Engineer: The target is an anti-anti-sigma factor from Alphaproteobacteria: MIRLEESFLRVVMWLPESFDFRLRREFLMIYQNRPPETFYKIDFRAVTSIDSSALGMLLLMRSYCGEGNARIRLVHCNERIRKILKTALFDEYFDMT

The starting nanobody, numbered sequentially along its chain, is: QVQLQESGGGLVQAGGSLRLSCAASGSGVRLNGVGWYRQAPGKQREFVAISYDGGASFAGSVKGRFTISRDNAKNTVYLQMNSLEPEDTAVYYCNVLKDLVLYWGQGTQVTVSA

Computed backbone of the complex, before any changes:
């Protein structure tokens, strides 16, 4: 479901159309066995649907990666997804360029 | 449309406990997850906890002290806050994401005295 491109301490994650609770195990397995200092770029270009579990999955990942030291970048969110994330204060917790 | 109402806030001494409730109402609403946020005077609103089917995630500052439970029959989520500290003083809000809309409650005041 989630397509990965990996190199040393760098992972690109390509999310599917629905980013929701069904991905929670797959999402966790991507980061839980890597060093917390790994850089992650999470690509939302296919994403048209998210739920509250998706928000929780991102926040849990941030906690594992060191909170304010986490190297997580969210890219290519469409306008609707971007608005939801901003309203949930994710632009304060994540690099959303 | 979803309406959320927080309750259970109040004044408590440091070291004490409170249980907050987030009750959802509206047209056939079922909560798949509830986020909890708080805003202290003069500060930005911050994430506290989020529940979902199969688990919960917590901010580092409250991990181990706060827990979440759910009563699906009452469409209510509970935030159990133990070992409260003055720094936990804030208005606590719950929210849910439904049909790509983020709904917020009106908030409940929690005050922790030294």
């Amino acid at each position: 479901m989630i397509r990965l491109e990996e190199s040393f301490l760098r992972v690109v994650m390509w999310l599917p159309e629905s980013f929701d609770f069904r991905l929670r195990r797959e999402f966790l397995m991507i980061y839980q066995n890597r060093p917390p200092e790994t850089f992650y770029k999470i690509d939302f270009r296919a994403v048209t649907s998210i739920d509250s579990s998706a928000l929780g999955m991102l926040l849990l990942m941030r906690s594992y990666c060191g909170e304010g030291n986490a190297r997580i970048r969210l890219v290519h969110c469409n306008e609707r997804i971007r608005k939801i994330l901003k309203t949930a204060l994710f632009d304060e917790y994540f690099d959303m360029t | 449309q979803v309406q959320l109402q927080e309750s259970g806030g109040g004044l408590v001494q440091a070291g004490g406990s409170l249980r907050l409730s987030c009750a959802a109402s509206g047209s056939g609403v079922r909560l798949n997850g509830v986020g909890w946020y708080r805003q202290a005077p003069g500060k930005q609103r911050e994430f506290v906890a989020i529940s979902y089917d199969g688990g919960a995630s917590f901010a580092g500052s409250v991990k181990g002290r706060f827990t979440i439970s759910r009563d699906n029959a009452k469409n209510t989520v509970y935030l159990q806050m133990n070992s409260l500290e003055p720094e936990d003083t804030a208005v606590y809000y719950c929210n849910v994401l439904k049909d790509l809309v983020l709904y917020w409650g009106q908030g409940t005041q929690v005050t922790v005295s030294a």

Analyst: All structures and outcomes here come from prediction, not measurement, and real binding may differ.

Engineer: What does L31I do in the binder's CDR1?

Analyst: It gives a predicted gain and becomes the parent sequence. Neither leucine nor isoleucine holds a steady contact with the target, so the contacts don't explain the improvement.

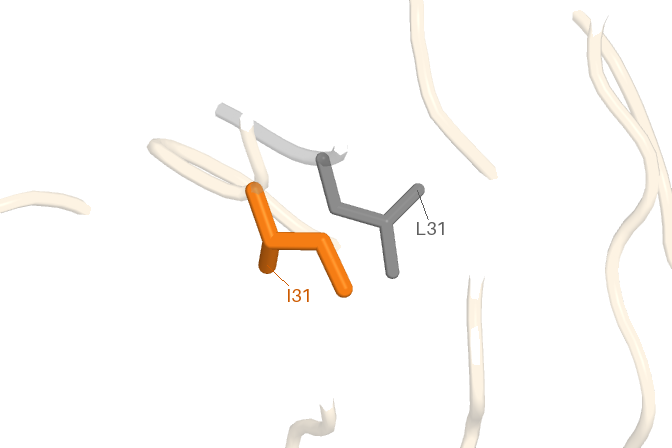
L31I, with no target residue near enough to draw; close-ups show old side chains in gray, new ones in orange and target residues in blue. Throughout, dashed lines are the polar contacts of just the one model drawn; the text follows the consensus of the predictions, so the two can differ.

Engineer: And F58Y, in CDR2?

Analyst: Predicted affinity falls, so F58 stays. Phenylalanine only grazes the target's E67, and tyrosine makes no lasting contact, a small difference that leaves the cause unclear.

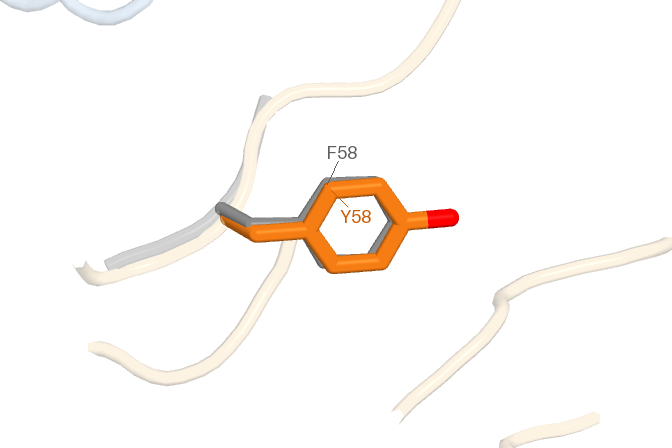
F58Y, with no target residue close enough to show.

Engineer: How about G33Y in CDR1 together with Y52F in CDR2?

Analyst: A large predicted loss. G33's backbone hydrogen bond to target S52 disappears, and the new tyrosine lies against target F21, S52 and S53. The binder's residue 52 keeps target G56 but trades S53 for L60. The bulk at 33 may displace the backbone, though this variant can't separate the substitutions.

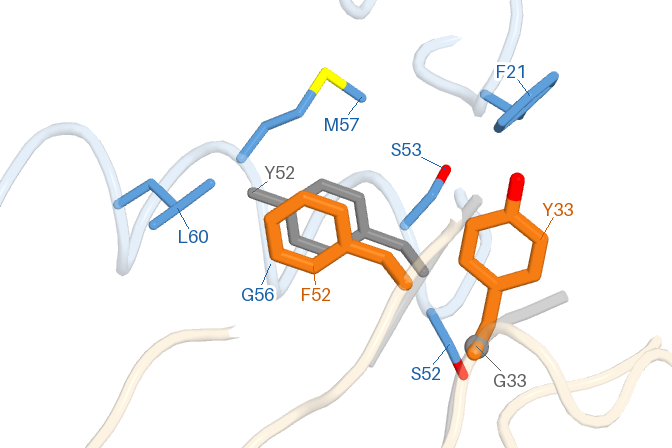
G33Y and Y52F with target F21, S52, S53, G56, M57 and L60.

Engineer: What happens with L102V, in CDR3?

Analyst: The result is a predicted loss. Leucine rests against target T87 and A88, while the shorter valine reaches only T87. Binder S57 also loses contact with target L59. Leucine's extra length probably helps cover this patch.

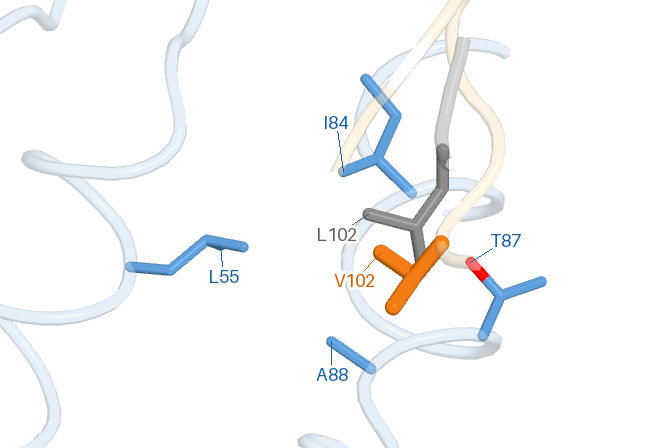
L102V with target L55, I84, T87 and A88.

Engineer: Suppose G33Q is paired with I50Y in CDR2?

Analyst: Predicted affinity falls sharply. Glutamine gives up the backbone bond to target S52, and residue 50 leaves target L55 and G56 for S52 and S53. Binder Y52 loses target S53 and G56, and binder D53 loses F21. The larger side chains seem to shift the whole fit, but neither can be singled out.

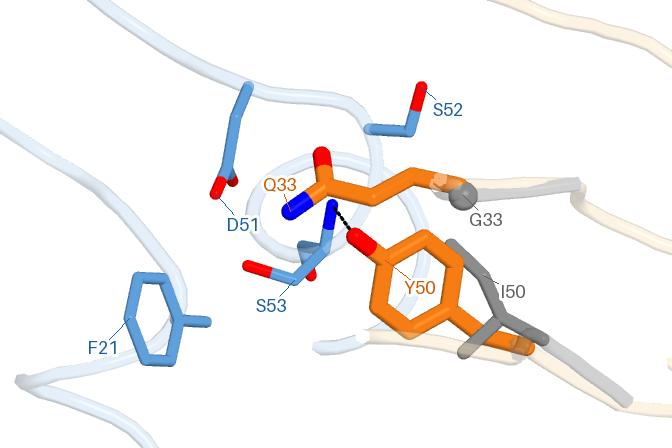
G33Q and I50Y with target F21, D51, S52 and S53, the old binder laid onto the new pose.

Engineer: What about D53G, in CDR2?

Analyst: Predicted affinity holds level, and the parent sequence stays. Aspartate leans on target F21, whereas glycine just brushes R24 and S53. That side chain apparently contributes little.

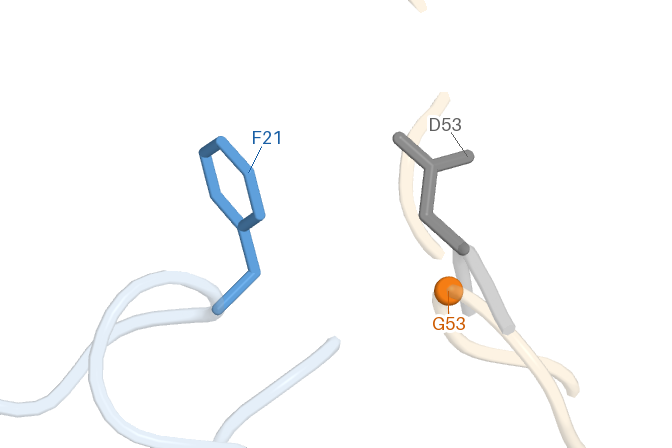
D53G beside target F21.

Engineer: And G33R?

Analyst: It brings a large predicted loss. Glycine's backbone bonds to target S52, but with arginine the binder can't be placed reliably. A long, charged side chain probably has no room where the backbones approach so closely.

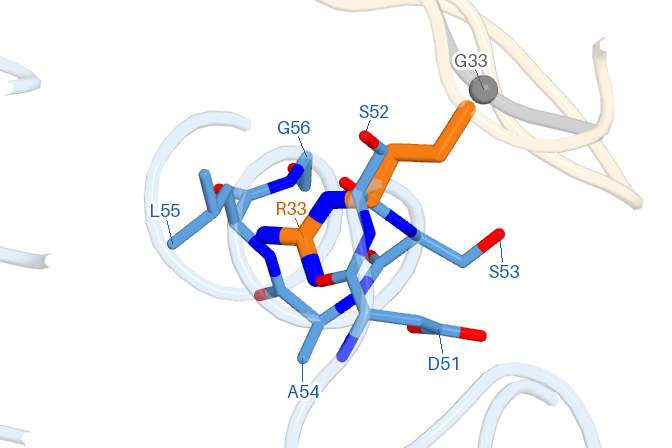
G33R laid onto the earlier pose, with target residues D51 through G56.

Engineer: How does V96T fare in CDR3?

Analyst: There is no clear predicted change, so valine remains. The two side chains are similar in shape and both only skim target S52, so the added hydroxyl seems to matter little.

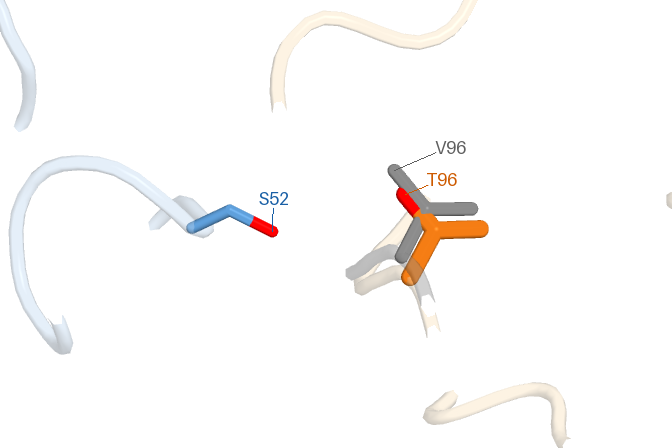
V96T beside target S52.

Engineer: What does G33A do?

Analyst: Predicted affinity falls. Alanine touches target S52 but loses the backbone hydrogen bond, and a new backbone bond from binder L100 to target R80 doesn't compensate. Even a methyl group seems too much here, which fits the heavier losses in variants with larger residues at 33.

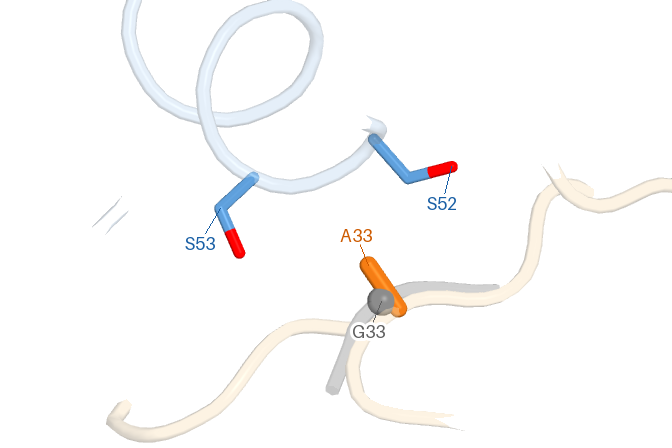
G33A with target S52 and S53.

Engineer: And L97G, in CDR3?

Analyst: The predicted loss is large. Leucine nestles among target I50, D51, S52, L55 and I84, and its backbone bonds to S52. With glycine, no dependable binding arrangement emerges. That suggests leucine is a hydrophobic anchor, though glycine may also loosen the loop.

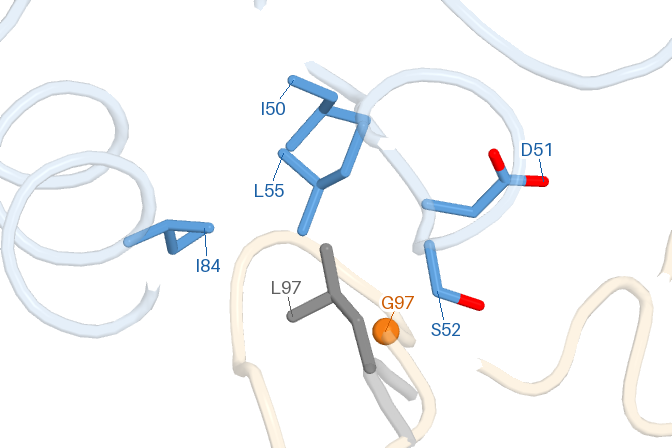
L97G with target I50, D51, S52, L55 and I84.

Engineer: What comes of V34M in CDR1 with A56E in CDR2?

Analyst: Predicted affinity rises sharply, and both enter the parent sequence. Before and after, residue 34 hardly meets target S52, and residue 56 hardly meets L60. Hydrogen bonds appear elsewhere, from binder N32 to target D51 and from binder S57 to target L59's backbone. The loops may settle into a better position, but neither substitution can take the credit alone.

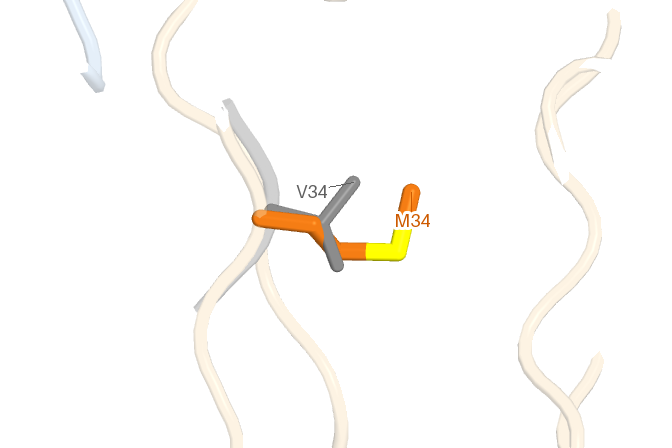
V34M, with no target residue within drawing range.

Engineer: How about L97A and L102K together, in CDR3?

Analyst: They give a large predicted loss. The complex becomes too uncertain to read new contacts from. Alanine shrinks the apparent anchor near target L55 and I84, while lysine puts a charge where leucine covered T87 and A88. Either could be responsible.

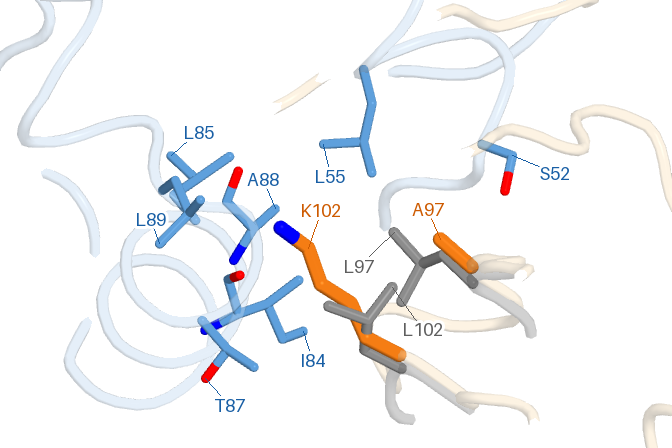
L97A and L102K laid onto the earlier pose, with target S52, L55, I84, L85, T87, A88 and L89.

Engineer: And V96N with L97T?

Analyst: Predicted affinity falls steeply, and the binder's placement is again unreliable. Valine hardly meets the target, whereas leucine fills the patch around target I50, L55 and I84. The shorter, more polar threonine is the likelier cause, in line with L97G, but asparagine may contribute.

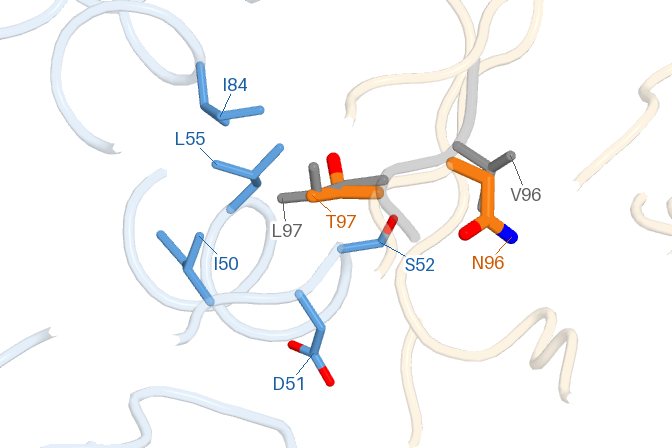
V96N and L97T with target I50, D51, S52, L55 and I84.

Engineer: What about D53Y and F58Q, both in CDR2?

Analyst: The prediction is essentially unchanged, and neither is kept. Tyrosine lies against target F21 and R24, where aspartate only skims R24 and S53. Glutamine, like phenylalanine, just grazes target E67. The added contact brings no net benefit, though opposing effects could cancel.

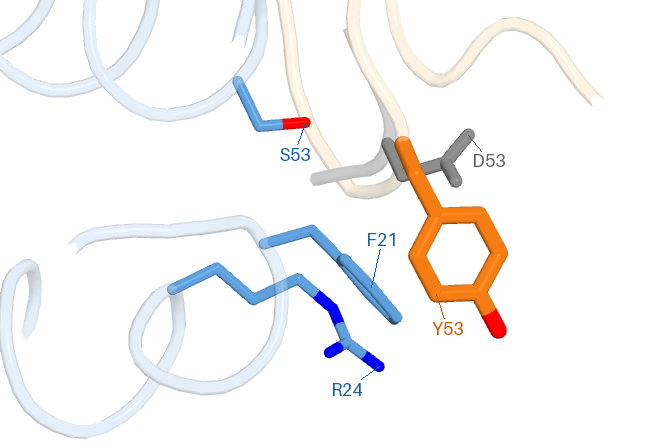
D53Y with target F21, R24 and S53.

Engineer: What does Y52F do on its own?

Analyst: It yields a predicted gain and joins the parent sequence. The ring keeps target S53, G56 and M57 and adds L60, while binder D53 gains a backbone bond to target R24. Dropping the hydroxyl plausibly suits this largely nonpolar surface. It also points to G33Y as the trouble in the earlier pair, although the parent sequence has since changed.

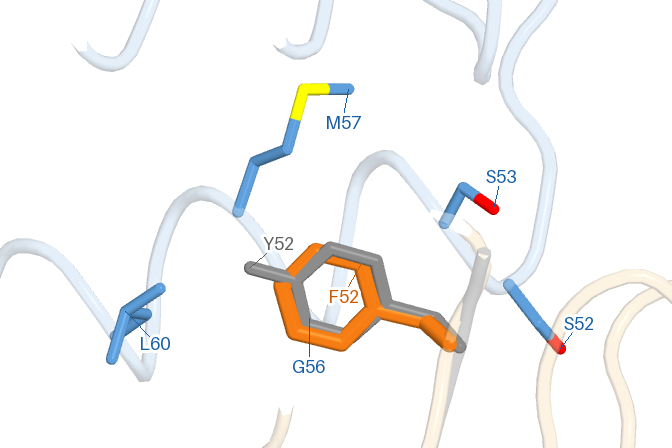
Y52F with target S52, S53, G56, M57 and L60.

Engineer: And F52N with S57M, in CDR2?

Analyst: A large predicted loss follows. Asparagine leaves the ring's patch for target F21. Methionine can't make serine's side-chain hydrogen bond to target L59's backbone, and moves from L59 and L60 to F21, R24 and M57. Binder N32 loses its bonds to target D51 and S53, and binder F47 its backbone bond to target Y93. The binder appears to shift, and either substitution could drive that.

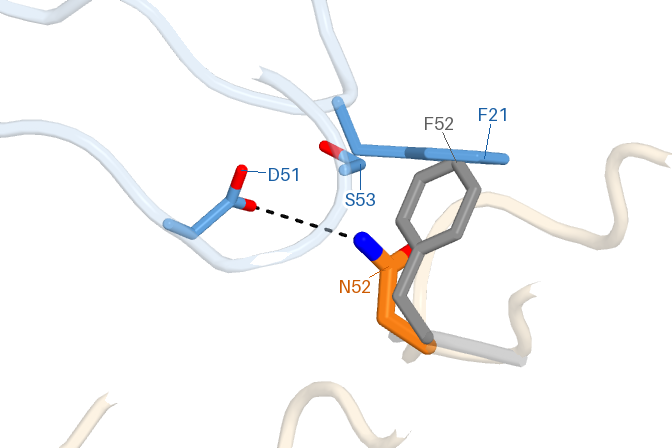
F52N with target F21, D51 and S53, the old binder laid onto the new pose.

Engineer: How does G54N fare in CDR2?

Analyst: Predicted affinity falls, so glycine stays. It only brushes target R24 and L60, while asparagine presses against R24, and binder D53's backbone bond to R24 is lost. Glycine may permit the loop shape that this bond needs.

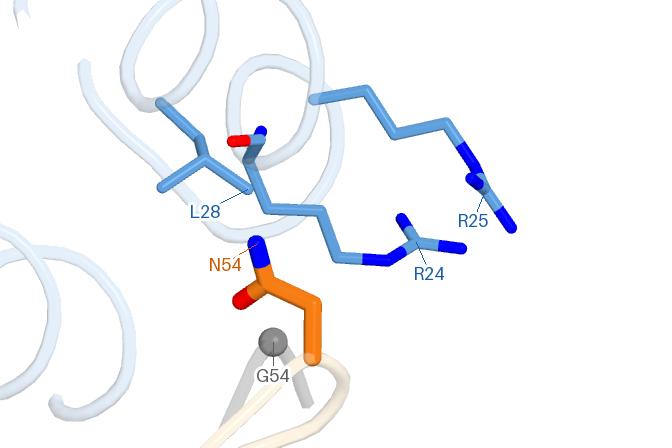
G54N with target R24, R25 and L28.

Engineer: Which design is best overall?

Analyst: The one carrying L31I, V34M, Y52F and A56E, with a large predicted gain over the start and a confidently modelled interface: QVQLQESGGGLVQAGGSLRLSCAASGSGVRINGMGWYRQAPGKQREFVAISFDGGESFAGSVKGRFTISRDNAKNTVYLQMNSLEPEDTAVYYCNVLKDLVLYWGQGTQVTVSA

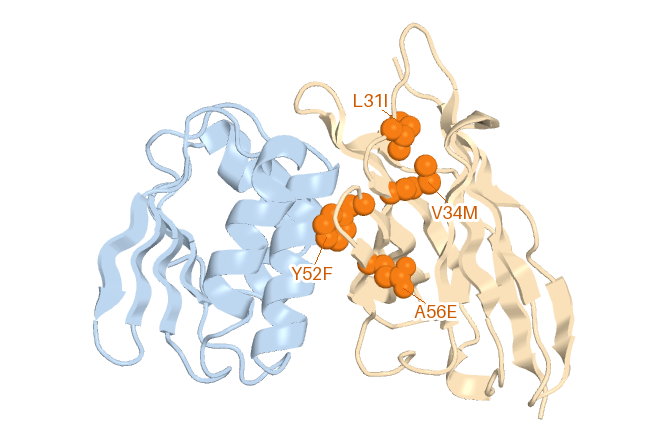
The final complex, with the target pale blue, the binder pale orange and side chains that differ from the start as orange spheres.

Engineer: What does this target want from a binder?

Analyst: The predictions favor hydrophobic side chains of the right size: leucine at 97 against target I50, L55 and I84, leucine at 102 across T87 and A88, and phenylalanine at 52 over G56, M57 and L60. Binder I50, L100 and framework Y37, R45 and F47 extend the modelled contact, though none is varied alone.

They also favor close backbone contact, with glycine at 33 bonding to target S52 and glycine at 54 leaving D53 free to bond to target R24. The best design has further hydrogen bonds from binder N32 to target D51 and binder S57 to target L59, plus a salt bridge from binder K63 to target E67. I31 and the pairing of M34 with E56 are favored despite little direct contact, while position 53 seems tolerant.

The predictions argue against adding a side chain at 33, shortening the leucines at 97 or 102, asparagine at 54, tyrosine at 58, and replacing F52 and S57 together with asparagine and methionine.